# Side-chain replacements in a minibinder against an Actinomycetes cupin

This site posed a problem of mixed chemistry. Its strands and loops placed a few hydrophobic side chains among acids, bases and amides, so a binder had to cover nonpolar patches without burying polar groups unpaired. The target was a cupin domain-containing protein from Actinomycetes, and the binder was a 78-residue minibinder.

Target sequence: MTDVQDPRLVAGVPWPVIQGDDDAVIYFEDRPWVEMRDLGYTGSFIKVVSVDRENGEVIFLYDMAPNTQFPIHEHKCRVIAYTISGAWWYDSRESLVEGTTIIEGIGSTHIPQSGEEGFRAFVVLLTKPGQKVFLRRQHPKTLDVLELDYDYFERLMNLTDGPEVHQVKGWPTDHL

Starting binder: GKLDKLTDSELKMMMLYAVPNGKDDPELQKVYQDLSKEATPEIRKRLVKAHEKVLKEKGIDPKESPVQFDEELNIIFV

Backbone model:
């Protein structure tokens, strides 16, 4: 039996998603999990929490399968990432474990790799209002480049079905 | 060739991947060697510069890089 009322909603009135400076509450189940299959990759899942063109921010949760190498990417914006669980690293540098916050500067280029338990993170992209491109990913063999912008993240946030959408409770890597 | 269309940033990403990953990937080595051979000498020089920038940023001695260049600036994996 389903509950009488969605526990995320009090009195049936949802918070606004994001509207300028208004307060917002976005619950874990309000957003889809999408596997990022761009450039032929698998094992990386994203839940886009919000896309705010006016204030220049994109917020998402990230869930990466064990022993996975993420496509090389270049940051055109400042990034804050808090590691919720697991471990990951850049180019065999310092291990980013649970409780670690990394602040990544504009122009940094990285190849993230996950450990034996994968990793989960809370990520904020600090963009500028109207910024066109904030992330670029390159396939290492075809050299194809994917540019990520507000439209890219907004599409993922609003995606409701299809082969890349994971309709699971909790974290998608728990169900692999 | 394909490399002739890449920006300096894209050439840099190419080298950033190749240095830690190319040594044990014969398919990647062949792809990069073929693409380098098809490139103009000017583009090969830009690729060398991109490689040098990667090594500087990562603190890698140029002599120790698994990516090297021959006399015509074609890519070699060692």
């Amino acid at each position: 039996m389903t509950d009488v009322q969605d526990p995320r909603l009090v009195a049936g009135v949802p918070w606004p998603v994001i509207q300028g400076d208004d307060d917002a509450v976005i619950y874990f189940e309000d957003r889809p999990w999408v596997e990022m299959r761009d450039l032929g990759y698998t094992g990386s899942f994203i839940k886009v929490v919000s896309v705010d063109r006016e204030n220049g921010e994109v917020i998402f949760l990230y869930d990466m399968a064990p022993n996975t190498q993420f496509p090389i990417h270049e940051h055109k914006c400042r990034v804050i990432a808090y590691t919720i669980s697991g471990a990951w690293w850049y180019d065999s540098r310092e291990s980013l474990v649970e409780g670690t916050t990394i602040i990544e500067g504009i122009g940094s280029t990285h190849i993230p790799q996950s450990g034996e338990e994968g990793f989960r993170a809370f990520v904020v992209l600090l963009t500028k209002p109207g910024q066109k491109v904030f992330l670029r990913r390159q396939h290492p063999k075809t050299l194809d480049v994917l540019e990520l912008d507000y439209d890219y993240f907004e599409r993922l946030m609003n995606l409701t079905d299809g082969p890349e959408v994971h309709q699971v409770k909790g974290w998608p890597t728990d169900h692999l | 060739g394909k490399l002739d269309k890449l920006t300096d940033s894209e050439l840099k990403m190419m080298m950033l991947y190749a240095v830690p990953n190319g040594k044990d990937d014969p398919e990647l080595q062949k792809v990069y060697q073929d693409l380098s051979k098809e490139a103009t000498p000017e583009i090969r020089k830009r690729l060398v510069k991109a490689h040098e920038k990667v090594l500087k940023e990562k603190g890698i001695d140029p002599k120790e890089s698994p990516v090297q260049f021959d006399e015509e600036l074609n890519i070699i994996f060692v």

All structures and outcomes here came from a prediction model, with no binding measured. Each mutant was made from, and compared with, the best design so far, called the template.

## K2V/D25G

K2V/D25G greatly decreased predicted affinity. In the binder's loops, Lys2 had formed a salt bridge with target Asp144 and a hydrogen bond to the backbone of target Thr142, while Asp25 had paired with target Lys141. Valine and glycine could supply neither charge. The mutant could not be placed reliably, and the two effects could not be separated.

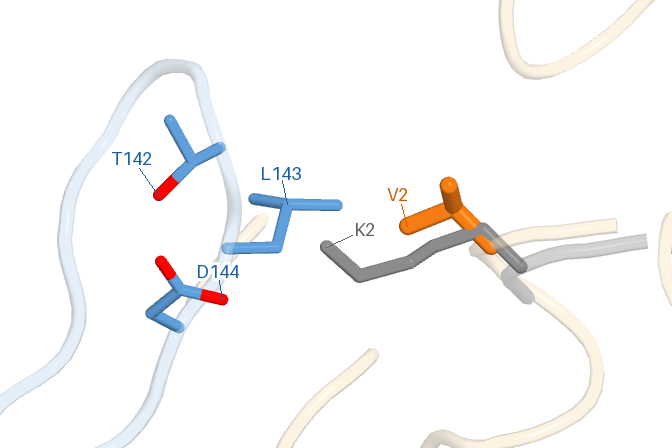
K2V near target Thr142, Leu143 and Asp144, with the old side chain gray, the new one orange and target residues blue. Here and below, any dashes link polar atoms that lie close in one sampled model; the text follows the consensus of the predictions, so the two can differ.

## M13Y

With M13Y, predicted affinity decreased sharply. Binder Met13, in helix 1, had rested against target Ile72, Thr109 and Gln138. A rigid aromatic ring may have fitted poorly where a flexible chain had lain, though no dependable complex emerged to show this.

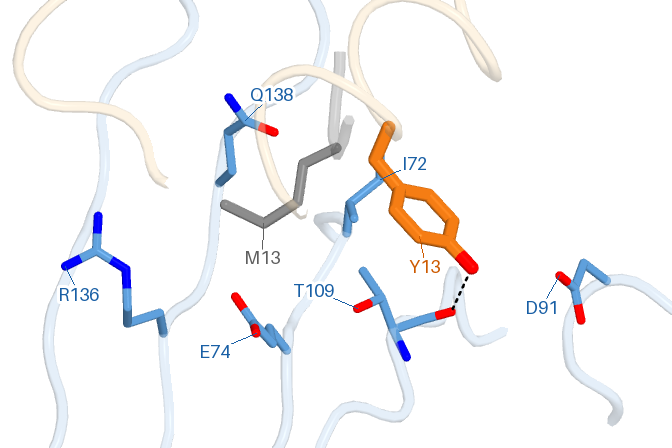
M13Y among target Ile72, Thr109 and Gln138.

## L28Q/E57F

The L28Q/E57F mutant showed a large decrease in predicted affinity. Binder Leu28, in helix 2, had leaned on target Lys141, whereas Glu57, in helix 3, had only grazed target Arg93. The old contacts made Leu28 the likelier cause, but the mutant's placement was too uncertain to tell.

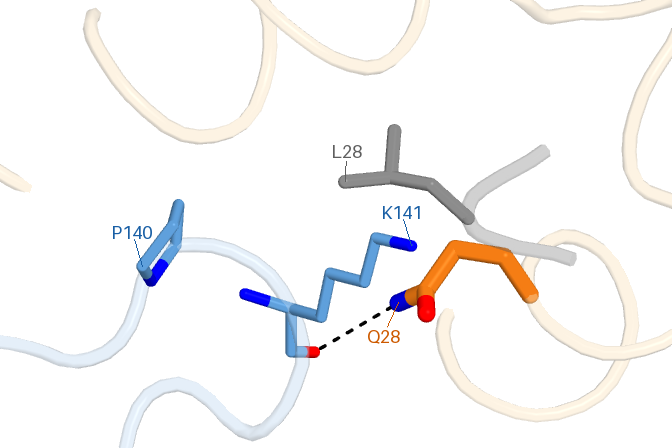
L28Q beside target Pro140 and Lys141.

## Y17I

Y17I decreased predicted affinity steeply. Binder Tyr17, in helix 1, had covered target Ile111 and Pro140. Isoleucine kept hydrophobic character but gave up reach and a polar tip, either of which might have mattered. The model found no convincing binding mode.

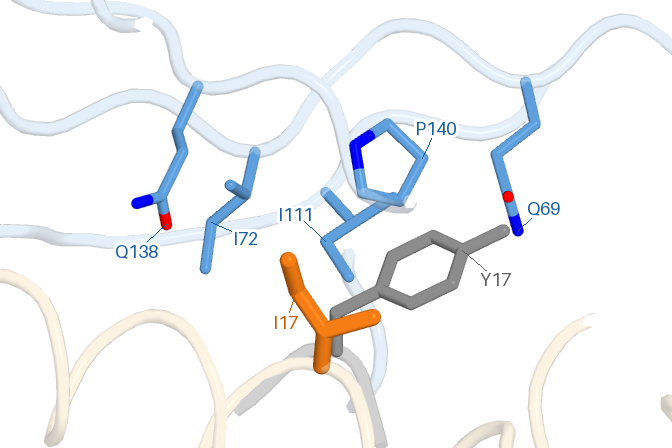
Y17I near target Ile111 and Pro140.

## M13S/E27K

For M13S/E27K, predicted affinity decreased heavily, leaving the complex poorly defined. Serine was probably too short to replace the packing of binder Met13. In helix 2, E27K put a positive charge where binder Glu27 had formed a salt bridge with target Lys141. Either replacement could have been responsible.

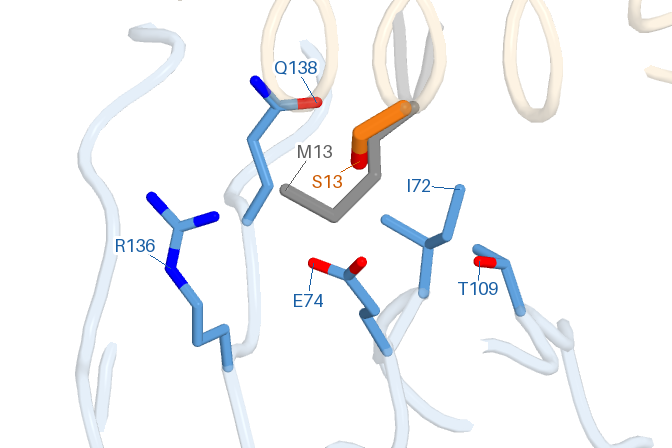
M13S, laid onto the earlier design's pose, near target Ile72, Thr109 and Gln138.

## M13L/L28F

M13L/L28F also brought a large decrease in predicted affinity. Both binder positions stayed hydrophobic, but leucine added a branch near target Ile72 and phenylalanine added a ring near target Lys141. Shape may therefore have mattered at one or both, although no trustworthy structure was obtained.

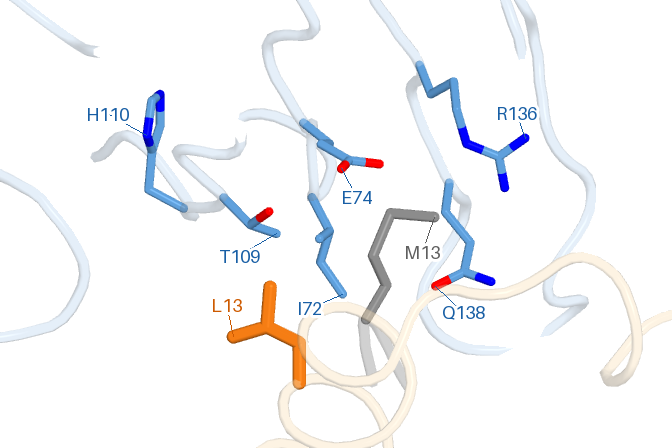
M13L facing target Ile72, Thr109 and Gln138.

## L28Y

Under L28Y, predicted affinity decreased greatly. Binder Leu28 had lain against target Lys141, whose side chain offered a nonpolar stem beneath its charge. Tyrosine was perhaps too bulky there, but the model could not settle on a complex.

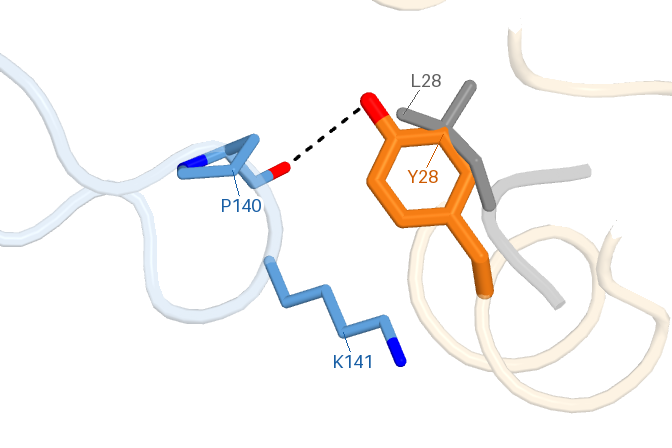
L28Y next to target Pro140 and Lys141.

## L28Q

L28Q alone decreased predicted affinity by a wide margin, enough to account for the earlier L28Q/E57F result. Gln28 still touched target Lys141, but the binder shifted position. Binder Ser9 lost its hydrogen bond to target Glu74, which Thr7 took up, and binder Glu10 lost its backbone hydrogen bond to target Gln138 and its packing on Val145. Leucine thus seemed to help hold the whole binder in register.

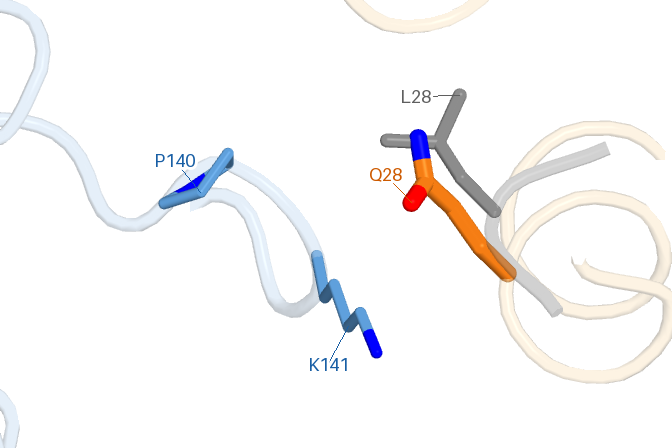
L28Q on its own, with target Pro140 and Lys141.

## S9N/M13Y

Predicted affinity decreased sharply for S9N/M13Y, and no reliable arrangement was found. Binder Ser9, in helix 1, had hydrogen-bonded to target Glu74. Because M13Y had already caused a large decrease alone, this mutant said little about asparagine. None of the mutants so far had displaced the starting template.

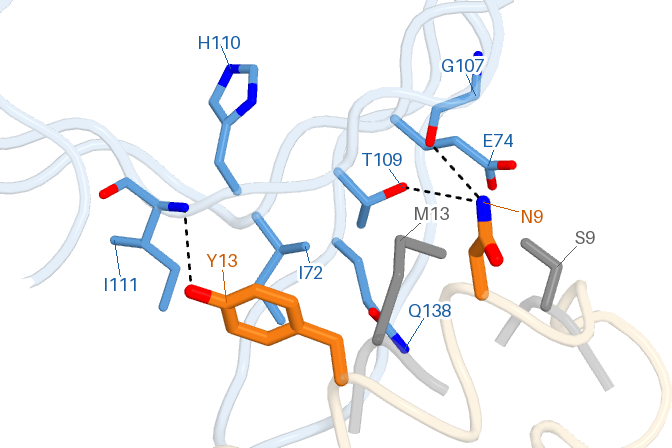
S9N/M13Y near target Ile72, Glu74 and Thr109.

## L16M

L16M increased predicted affinity. In helix 1, binder Met16 packed against target Ile72 and Thr109, just as leucine had, so the contacts did not explain the gain. A longer, unbranched chain may simply have fitted that surface more closely. This mutant became the template.

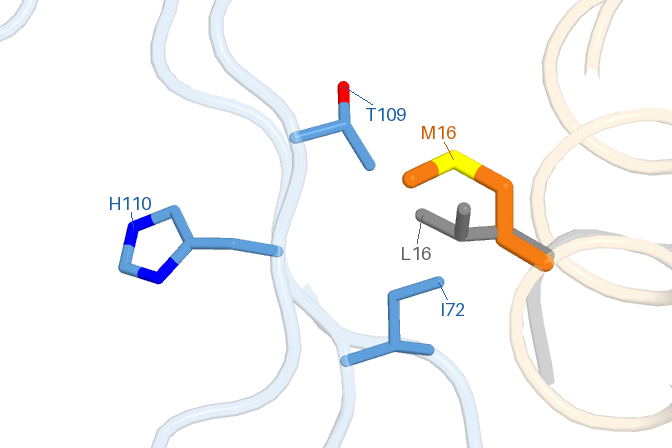
L16M against target Ile72 and Thr109.

## L6G/E10P

A large decrease in predicted affinity followed L6G/E10P. In the binder's first loop, Gly6 lost the hold that leucine had on target Leu143. In helix 1, Pro10 barely reached target Gln138, giving up glutamate's salt bridge with target Arg136, its packing on Val145 and its backbone hydrogen bond to Gln138. Binder Lys2, Met14 and Tyr32 lost contacts too, suggesting a wider loosening that could not be assigned to either replacement.

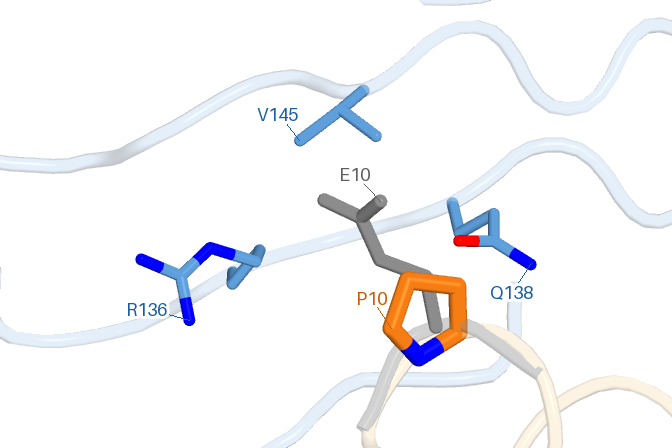
E10P near target Arg136, Gln138 and Val145.

## M13N

With M13N, predicted affinity decreased. Binder Asn13 kept contact with target Ile72 and replaced methionine's packing on target Gln138 with a hydrogen bond. Binder Tyr17 gained a hydrogen bond to target Gln69, but the backbone of Met14 lost its bond to Gln138, and the packing of Glu10 and Tyr32 diminished. The new polar contacts apparently did not repay the loss of methionine's long, pliable chain.

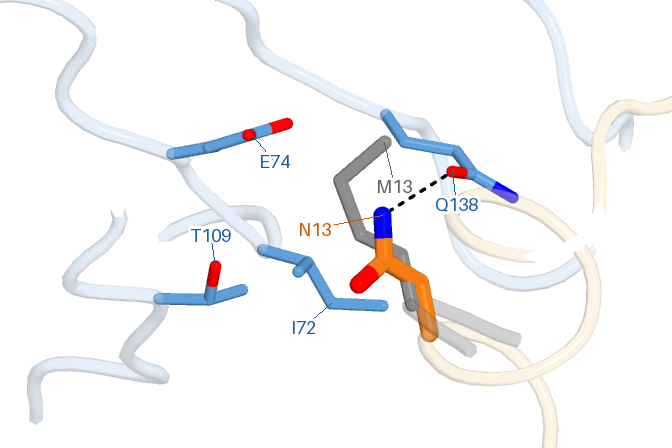
M13N with target Ile72 and Gln138.

## M16V/L28R

M16V/L28R decreased predicted affinity greatly and gave no credible complex. Valine shortened the binder side chain that had reached target Ile72 and Thr109. Arginine brought positive charge near target Lys141, where binder Leu28 had packed against both that lysine and Pro140. Either could have been costly.

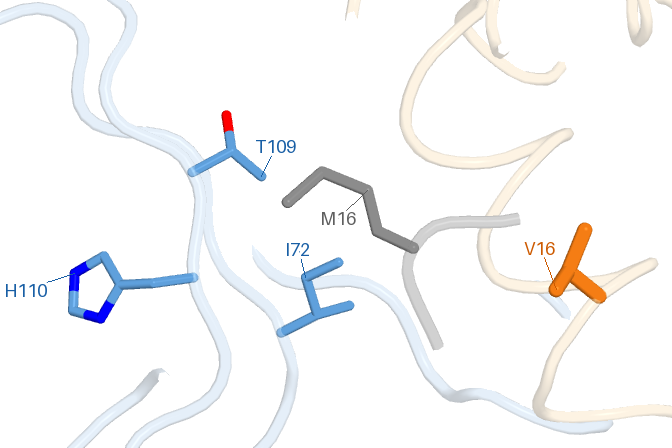
M16V, laid onto the earlier design's pose, near target Ile72, Thr109 and His110.

## Y17Q/P20Y

Predicted affinity increased with Y17Q/P20Y. Binder Gln17 stayed on target Pro140 but left Ile111. Further along helix 1, Tyr20 packed against target Asp91, where proline had made no lasting contact. Binder Met16 spread onto target Asp91, His110 and Ile111, although binder Asp25 lost its salt bridge with target Lys141.

Moving the aromatic ring along the helix may have made room for Met16, and removing proline may have steadied the helix. Neither replacement was tested alone, and both entered the template.

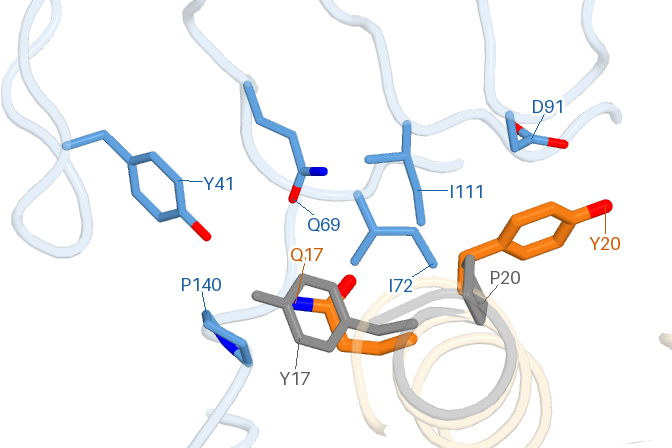
Y17Q/P20Y near target Asp91, Ile111 and Pro140.

## L28N/V31T

The L28N/V31T mutant decreased predicted affinity. Binder Asn28 left target Pro140 and only brushed Lys141, while Thr31, also in helix 2, kept valine's packing on that lysine. Binder Tyr32 lost contact with target Leu143. The shorter, polar Asn28 was the likelier cause, though it was not isolated.

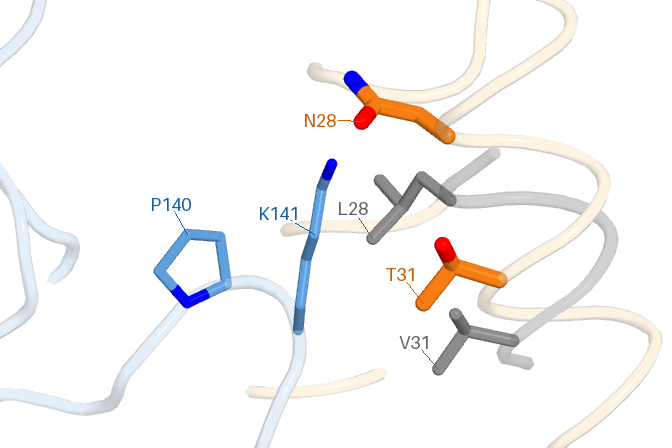
L28N/V31T beside target Pro140 and Lys141.

## E10D/V31H

E10D/V31H increased predicted affinity. Binder Asp10 no longer packed against target Arg136 but preserved the salt bridge to it, along with the backbone hydrogen bond to target Gln138 and the packing on Val145. Binder His31 kept contact with target Lys141 and added a hydrogen bond to its backbone.

That bond plausibly helped offset the lost packing of binder Leu28 on target Pro140 and of binder Tyr32 on target Leu143. The gain could only be credited to the pair, and both were carried into the template.

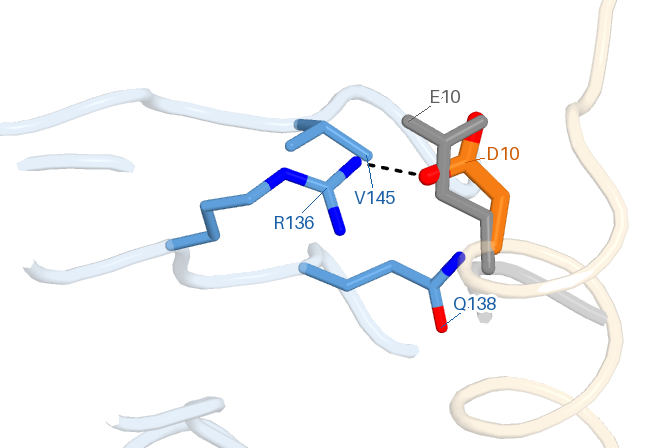
E10D with target Arg136, Gln138 and Val145.

## Q17I/K58I

For Q17I/K58I, predicted affinity decreased. In the template, binder Gln17 had hydrogen-bonded to target Gln138 and packed on Ile72 and Pro140, and isoleucine kept only the packing. In helix 3, binder Ile58 touched target Asp91 but lost lysine's salt bridge to it and its hydrogen bond to the backbone of target Thr109. Binder Tyr20 and Tyr32 gained packing, while Met16 left Asp91. Nonpolar contact seemed a poor trade for these polar bonds, and the template stayed unchanged.

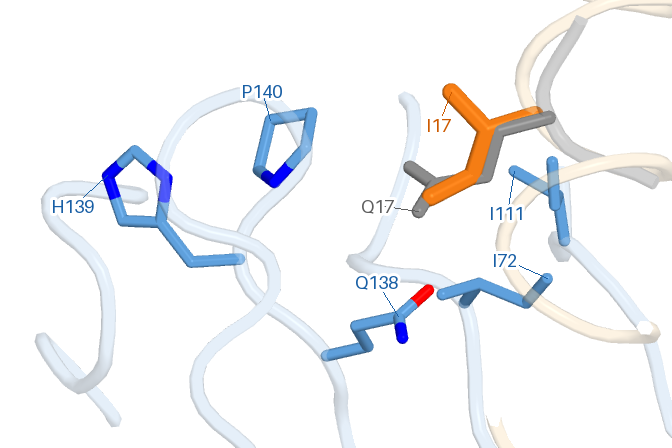
Q17I near target Ile72, Gln138 and Pro140.

## The final design

The best design carried E10D/L16M/Y17Q/P20Y/V31H. Its predicted affinity was far higher than that of the starting binder, and its interface was modelled with confidence.

Final binder: GKLDKLTDSDLKMMMMQAVYNGKDDPELQKHYQDLSKEATPEIRKRLVKAHEKVLKEKGIDPKESPVQFDEELNIIFV

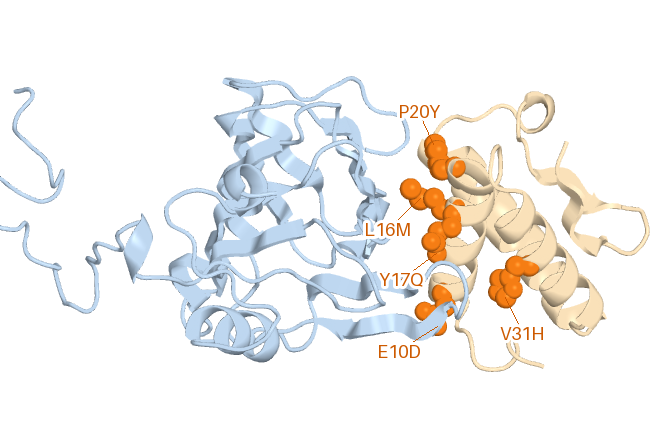
The whole final complex, with the target pale blue, the binder pale orange and side chains that differ from the start as orange spheres.

## What the predictions favored at this site

Helix 1 carried much of the interface. The predictions favored flexible, unbranched methionines at binder positions 13 and 16, over the patch around target Ile72. Gln17 and Tyr20 were favored as a pair, the amide reaching target Gln138 and the ring resting on target Asp91. Binder Leu6 and Met14 covered target Leu143.

Along target Lys141, the preferred binder residues were a compact, nonpolar Leu28, an acidic Glu27 and a His31 able to hydrogen-bond to the backbone. Binder Tyr32 added a bond to the backbone of target Pro140. Complementary charges completed the interface, with binder Asp10 facing target Arg136 and binder Lys58 facing target Asp91.

The clearest replacements to avoid, each tested singly, were tyrosine or asparagine at binder position 13, tyrosine or glutamine at 28, and isoleucine at 17. With less certainty, since they came from double mutants, the predictions also argued against removing charged partners, placing positive charge beside target Lys141, and putting proline into helix 1.